# Side-chain changes in a nanobody modelled against an RrF2 family regulator

The starting design was a 113-residue nanobody, modelled with its CDRs against an RrF2 family transcriptional regulator from Raoultibacter. All structures and binding outcomes here were computed, and none was measured.

Target: MRIKATIDYAIRAVLYLAVKGEQCSSREISEAMHIPRDLLVQIAIRLRQASILAAQSGKYGGYSLMKKPADITLYDVVSAMEDEPALPGQDSFCEVTDKGAAELVVGTYQMLQTGLEKSLASTTIEQIAEKKAIPQPEFATA

Starting nanobody: QVQLQESGGGLVQPGGSLRLSCAASGTIDDYYAMGWYRQAPGKERELVASINYRGIKDYAESVEGRFTISRDNVKNTLYLQMNSLKPEDTAMYYCRDFKTNSWGQGTQVTVSS

The predicted pose of the binder on its target:
């Protein structure tokens, strides 16, 4: 399983800003974190819409975090970059004729999706930036 | 929970000034991020000014040099000083707290002769 490239780059950008604790240019972030500059601009638009980044215009402009690193979770960053759940939902199985089997698969995916979301929501940007212990994944139970 | 109430809007001539206030009820961190948005009729709500958790202020290009965001942590109040007002500044202005994602009800600013 691989993390989508735009999610990886978004996490890199947010972590860099958290470590620096100040406004950084797109060039600085791109060079420091090895993120394609054009892609960083597109990622930043989404992170601004999610109120994770602030952007300052002008020749001395750049990016800064909107919120404290302690108030930004991995779930917030992933959600800003992703429109769809990682796992298929109930709608993907509406045409399955064996309804009992469909319920088992849907229930399993819901449990795994909830566990993933809970794990992401329990990990803050502050924890990662300060190299603190990251909470272990926890799966939802039925 | 944070409750936000904007005030200070009104009718003003071009070139005039207004100061908007956003009173917060409840407890707000001294370093927390807040901002002002505006929405003109038929347009999407847009960010006007923000102050992030470290106190870094950000302004929309259309208001830079004319508007000043500030906050008073003793009164739990966010301000927007609006100078050199133009007709295109006419909008409903909203206060937002980014930690709780809370919005105020808005205050109308109308700039016309």
């Amino acid at each position: 399983m691989r993390i989508k490239a735009t999610i990886d780059y978004a996490i890199r950008a947010v972590l860099y800003l958290a470590v620096k604790g100040e406004q950084c240019s797109s060039r600085e972030i791109s060079e420091a974190m090895h993120i394609p500059r054009d892609l960083l601009v597109q990622i930043a638009i989404r992170l601004r819409q999610a109120s994770i980044l602030a952007a300052q215009s002008g020749k001395y402009g750049g990016y800064s975090l909107m919120k404290k690193p302690a108030d930004i979770t991995l779930y917030d960053v992933v959600s800003a970059m992703e429109d769809e759940p990682a796992l298929p939902g109930q709608d993907s199985f509406c045409e399955v004729t064996d309804k009992g089997a469909a319920e088992l698969v849907v229930g399993t995916y819901q449990m795994l999706q909830t566990g993933l979301e809970k794990s992401l929501a329990s990990t803050t940007i502050e924890q990662i930036a300060e190299k603190k212990a990251i909470p272990q994944p926890e799966f939802a139970t039925a | 929970q944070v409750q936000l109430q904007e005030s200070g809007g009104g009718l003003v001539q071009p070139g005039g000034s207004l100061r908007l206030s956003c009173a917060a009820s409840g407890t707000i961190d001294d370093y927390y991020a807040m901002g002002w948005y505006r929405q003109a009729p038929g347009k999407e709500r847009e960010l006007v000014a923000s102050i992030n958790y470290r106190g870094i202020k950000d302004y929309a290009e259309s208001v830079e040099g004319r508007f000043t965001i500030s906050r008073d942590n003793v009164k739990n109040t966010l301000y927007l000083q609006m100078n050199s007002l133009k007709p295109e500044d006419t909008a409903m202005y909203y206060c937002r707290d980014f930690k709780t994602n809370s919005w105020g009800q808005g205050t109308q600013v109308t700039v016309s002769s």

Numbering is sequential along each chain. The interface centred on target M66, which met binder A33, S50, N52 and F98. In CDR2, N52, Y53 and R54 hydrogen-bonded to the target backbone at L65, M66 and G21, respectively, and D58 rested on target A55. In CDR3, R96 hydrogen-bonded to target S51, and K99 lay against target D71. This served as the first working design.

## 1. I56->V

With I56->V in CDR2, predicted binding was essentially unchanged. Isoleucine had only grazed target Q23 and S64, and the shorter valine brushed these and Q56, suggesting a peripheral position. Binder Y53 lost contact with target P69. The change was not kept.

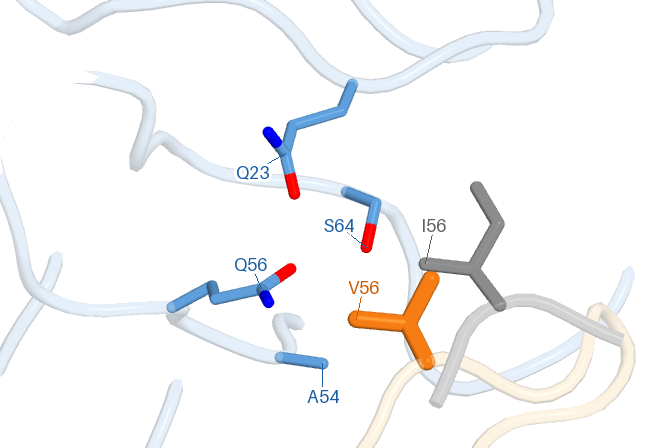
I56->V near target Q23, Q56 and S64, with the old side chain gray, the new one orange and target residues blue. Each close-up shows one of several predicted models, with close polar atoms joined by dashes; the text counts only contacts that most of the models share.

## 2. S50->T + Y53->Q + D58->Y + F98->G

This mutant was predicted to bind far worse and could not be placed reliably on the target. Binder S50, Y53 and F98 had all met target M66, and D58 had touched A55. Losing two aromatic rings may have mattered, but the changes could not be separated.

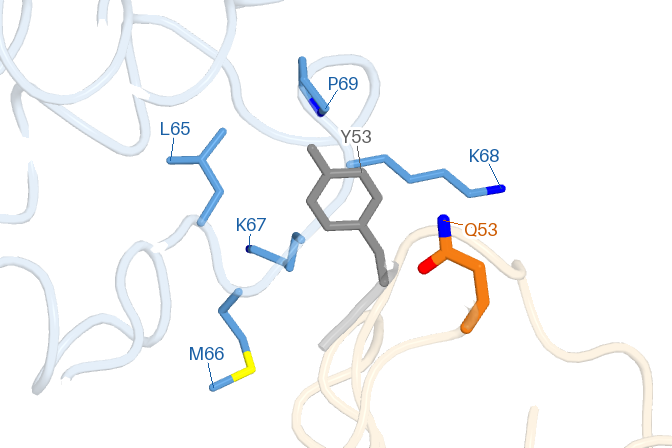
Y53->Q laid onto the earlier pose, beside target L65 through P69.

## 3. A33->V + N52->R + R54->S + K57->T

The predicted effect of these changes was strongly negative, and no dependable complex emerged. Binder A33 and N52 had touched target M66, N52 and R54 had bonded to target backbone, and K57 had only skimmed Q56. Either crowding or lost hydrogen bonds could have contributed.

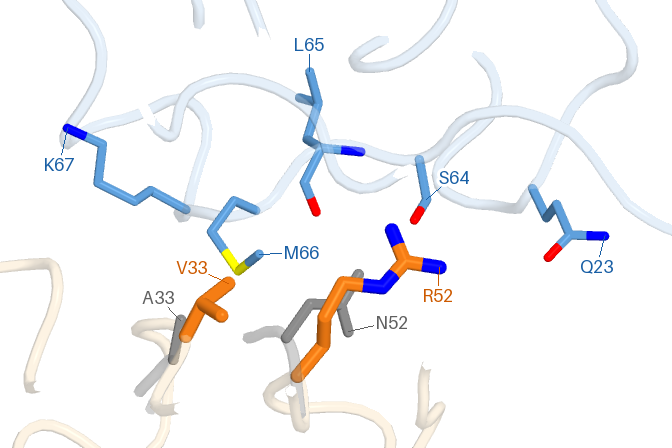
N52->R and A33->V laid onto the earlier pose, near target S64 through K67.

## 4. N52->R

N52->R alone was predicted to bind far more weakly, with no well-defined placement. Asparagine's short amide had bonded to the backbone of target L65 while touching M66, a geometry that the long, charged arginine probably could not reproduce. This change was sufficient to account for the preceding result.

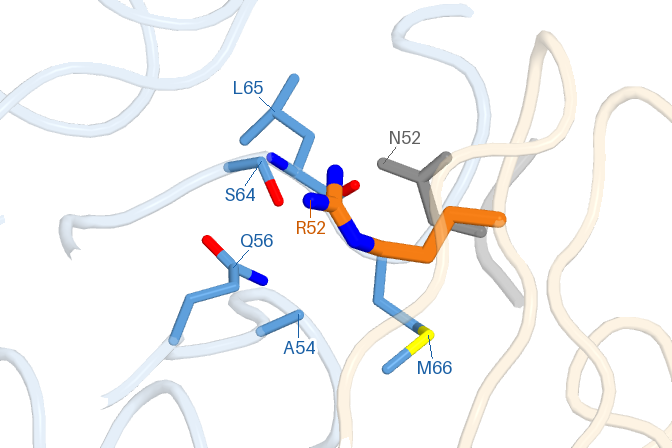
N52->R laid onto the earlier pose, near target S64, L65 and M66.

## 5. N52->W

Tryptophan at binder position 52 also made predicted binding much worse and left the orientation uncertain. Its rigid indole was presumably too large for the space where asparagine met target L65 and M66.

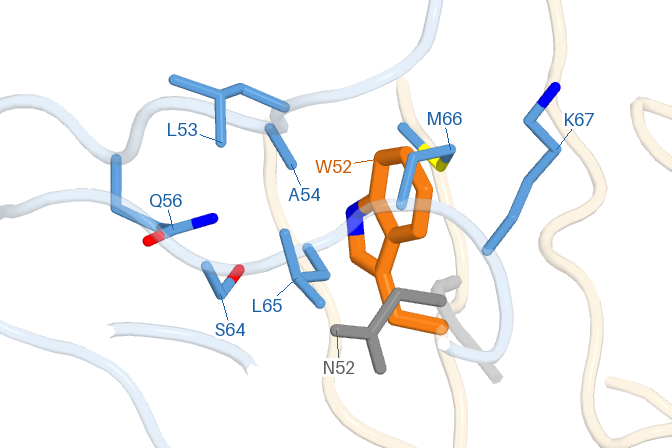
N52->W laid onto the earlier pose, near target A54, Q56 and S64 through K67.

## 6. Y53->R + R54->L + I56->V + F98->Y

This combination was predicted to bind far worse, and modelling did not settle on a complex. Binder Y53 had lain along target L65, K67, K68 and P69, R54 had bonded to G21, and F98 had covered S51, M66 and K67. I56->V had been neutral alone, which pointed toward the other changes.

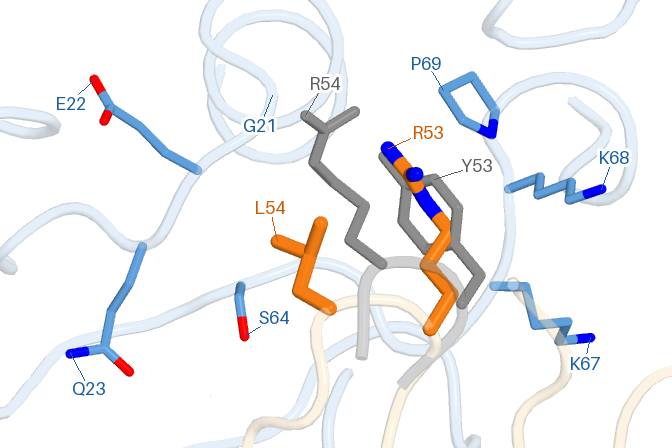
Y53->R and R54->L near target G21, Q23, K67 and K68.

## 7. D29->M + Y32->F + Y53->F + I56->L

The predicted effect of this set was neutral. Binder F53 kept the backbone bond to target M66 and lay along L65 through K68, suggesting that the tyrosine hydroxyl was dispensable. L56 made fuller contact with target Q23 and Q56. In CDR1, M29 lost aspartate's faint contact with target K68, and position 32 stayed off the interface. The starting sequence remained the working design.

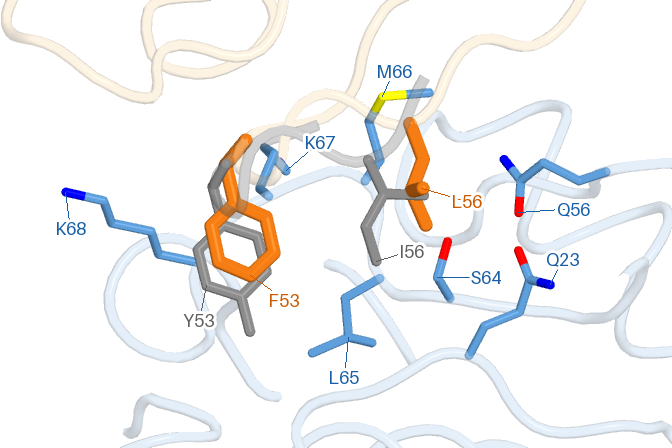
Y53->F and I56->L near target Q23, Q56 and L65 through K68.

## 8. Y53->I

Y53->I was predicted to weaken binding greatly and gave no trustworthy arrangement. Isoleucine is hydrophobic but branches close to the backbone, and probably could not supply the flat surface that tyrosine and phenylalanine laid along target L65, K67 and K68.

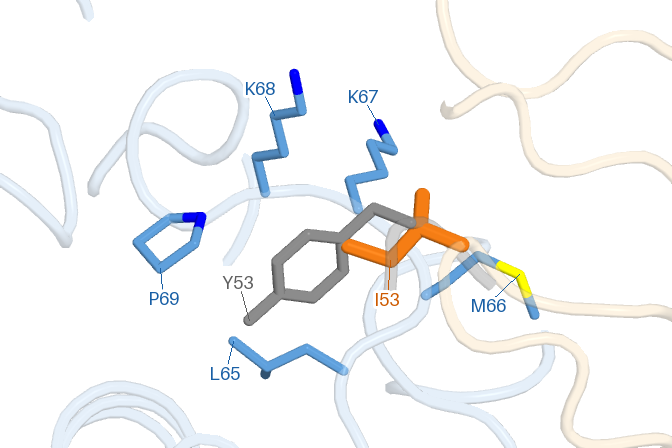
Y53->I beside target L65 through P69.

## 9. Y53->R

With Y53->R, the predicted effect was again strongly negative and the binding mode unresolved. Arginine removed the aromatic ring and would have brought positive charge near target K67 and K68. Together, the variants suggested that this position needed a ring.

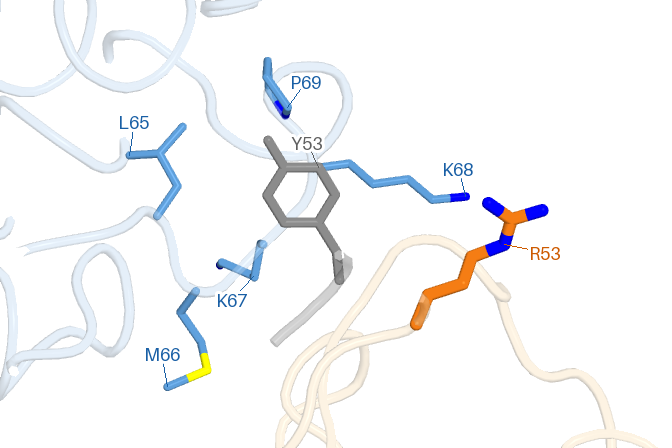
Y53->R laid onto the earlier pose, beside target L65 through P69.

## 10. R54->A

R54->A was predicted to bind much more weakly, without a reliable fit to the target. Arginine had touched the target loop at G21 and hydrogen-bonded to its backbone. Alanine has neither the reach nor a side-chain donor, which may explain the loss.

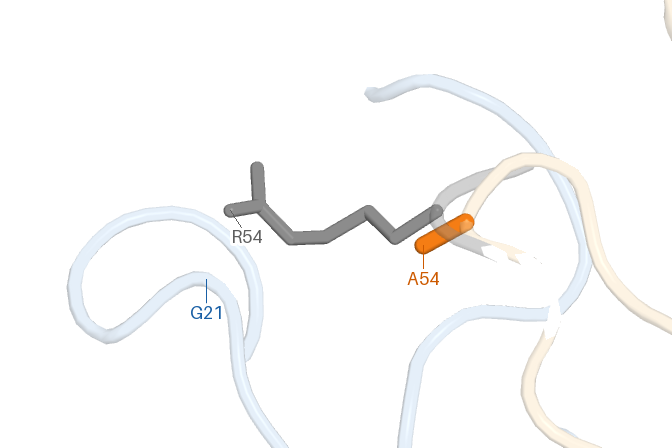
R54->A beside target G21.

## 11. Y31->H + Y32->Q + R54->Q + Y59->N

This mutant was predicted to bind better and became the working design. In CDR1, H31 rested against target K68, which tyrosine had only grazed. Binder Q54 preserved the hydrogen bond to the G21 backbone, so that bond did not require a charge. Positions 32 and 59 made no lasting target contact before or after. No single change could be credited.

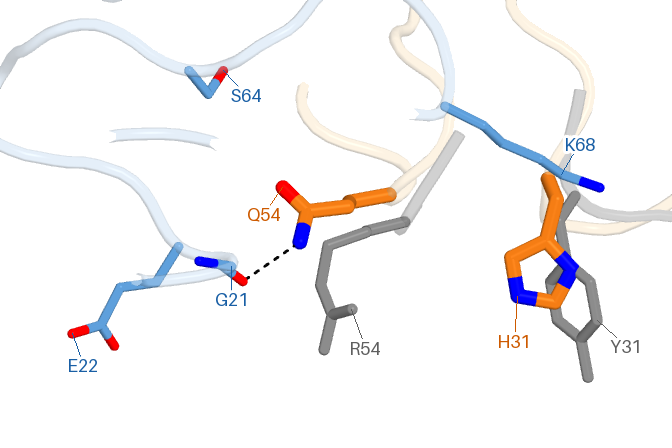
R54->Q and Y31->H near target G21, E22, S64 and K68.

## 12. H31->Y

The reversion H31->Y left predicted binding about the same. Histidine's contact with target K68 disappeared, and binder D29 came near the like-charged target D71. H31 was retained, although it seemed not to be the main source of the preceding gain.

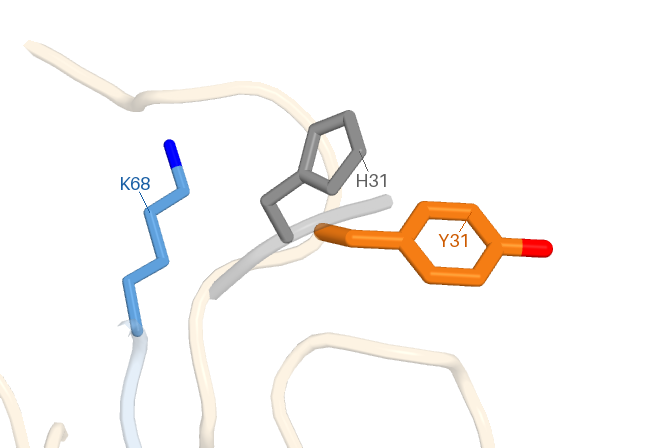
H31->Y beside target K68.

## 13. Y53->I + D58->P + F98->W + K99->R

These changes had a large negative predicted effect, and the nanobody's position became uncertain. Binder D58 had touched target A55 and Q56, F98 had covered S51, M66 and K67, and K99 had met D71 close to the like-charged K68. Y53->I had been damaging alone, so little could be inferred about the others.

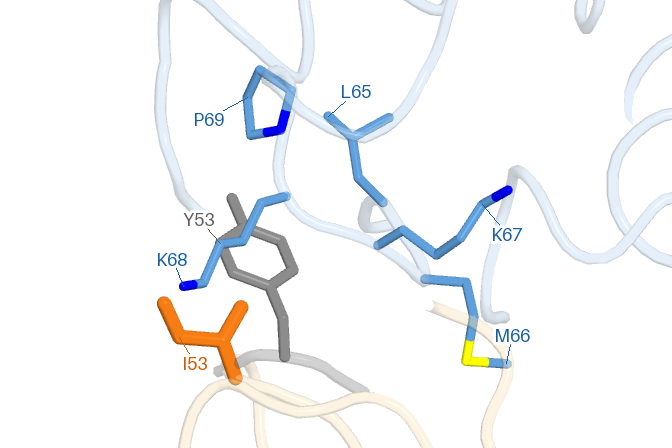
Y53->I laid onto the earlier pose, beside target L65 through P69.

## 14. I28->T

I28->T in CDR1 was predicted to bind more tightly and was carried forward. Neither the isoleucine nor the smaller, polar threonine contacted the target consistently, although binder A33 gained contact with target K67. The loop may have adjusted, but the contacts did not directly explain the gain.

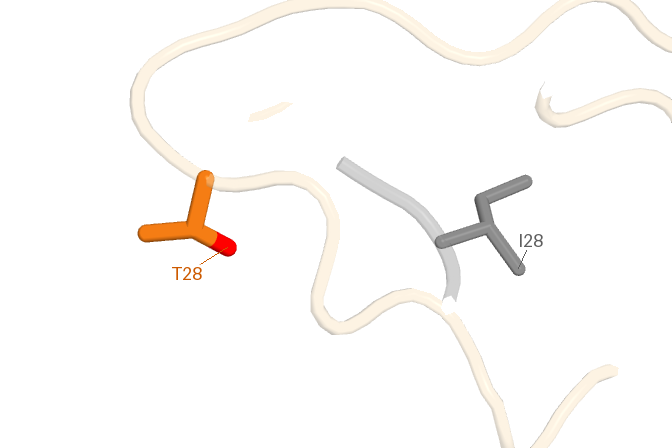
I28->T with the old binder laid onto the new pose and no target residue close enough to be drawn.

## 15. A33->P + N52->Y + R96->K + F98->Y

Predicted binding was far worse for this mutant, which yielded no credible complex. In the working design, binder N52 bonded to target S64 as well as the L65 backbone, R96 bonded to S51, and A33 and F98 both met M66 and K67. A bulky residue at 52 was a plausible cause, though it was not isolated here.

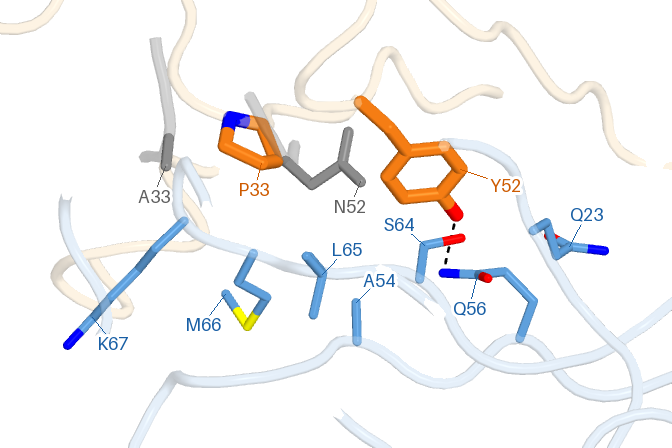
N52->Y and A33->P near target Q56 and S64 through K67.

## 16. N52->F

N52->F was predicted to bind far more weakly and could not be positioned with any certainty. Phenylalanine's side chain cannot form asparagine's hydrogen bonds to target S64 and L65. Every replacement tried here was larger than asparagine, so bulk and lost bonding could not be distinguished.

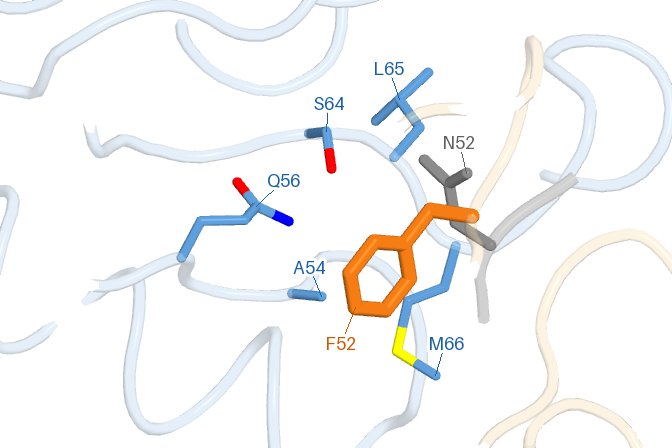
N52->F near target Q56, S64, L65 and M66.

## 17. F98->A

F98->A in CDR3 had a positive predicted effect and entered the working design. Phenylalanine had covered target S51, M66 and K67, whereas alanine touched M66 and bonded to K67 through its own backbone. The binder framework now engaged helical target Q49, with Y37 bonding to its backbone and the R45 backbone also bonding to that residue. R96 moved its hydrogen bond from target S51 to the Q49 backbone.

Binder D30 lost a salt bridge with target K68, and Q54 lost its bond to G21. Removing the ring apparently let the nanobody settle toward Q49, and the new contacts seemed to outweigh these losses.

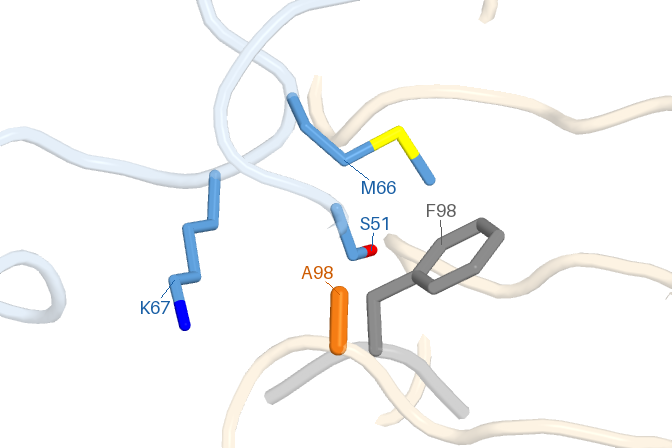
F98->A near target S51, M66 and K67.

## 18. R96->W

R96->W was predicted to bind far worse and was not kept. Tryptophan lay against target S51 and M66 but lacked arginine's bond to the Q49 backbone, and binder Y37 and R45 also lost their hold on Q49. Binder Q54 regained its bond to G21, while Y53 and A98 gained contact with target P69 and K67, respectively. The bulky ring may have undone the shift toward Q49.

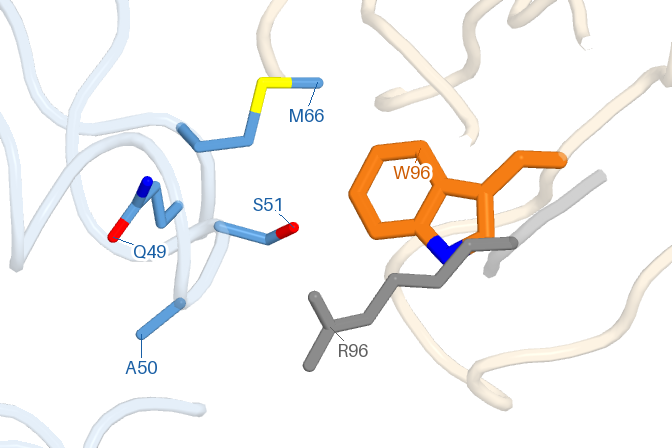
R96->W near target Q49, A50, S51 and M66.

## The final design and what the target favors

The best design was mutant 17, carrying I28->T + Y31->H + Y32->Q + R54->Q + Y59->N + F98->A. It was predicted to bind far better than the start, with a confidently modelled interface.

Final nanobody: QVQLQESGGGLVQPGGSLRLSCAASGTTDDHQAMGWYRQAPGKERELVASINYQGIKDNAESVEGRFTISRDNVKNTLYLQMNSLKPEDTAMYYCRDAKTNSWGQGTQVTVSS

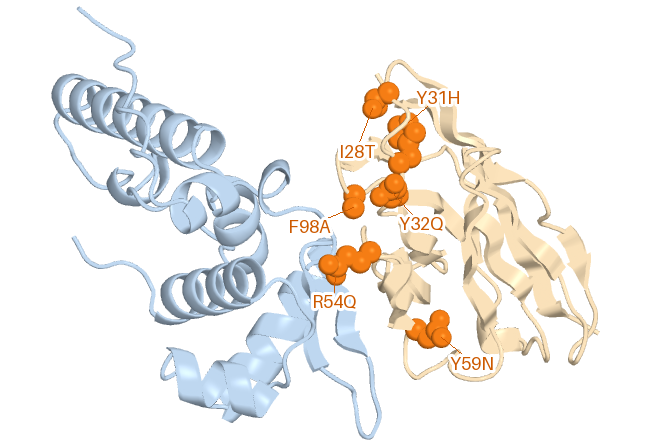
The final complex, with the target pale blue, the binder pale orange and side chains that differ from the start as orange spheres.

The predictions favored close, backbone-directed contact along target S64 through K68. This called for asparagine at binder 52, an aromatic ring at 53 (tyrosine, with phenylalanine tolerated) and alanine over phenylalanine at 98. Small residues at 33 and 50 completed the surface around target M66, although neither was varied alone.

A second patch lay at target R48 and Q49. Binder Y37, R96 and the backbones of R45 and L47 bonded to Q49, and D58 formed a salt bridge with R48. Elsewhere, the predictions favored threonine at 28, accepted arginine or glutamine at 54, and tolerated similar hydrophobic residues at 56. They disfavored large side chains at 52, isoleucine or arginine at 53, alanine at 54 in the starting design, and tryptophan at 96.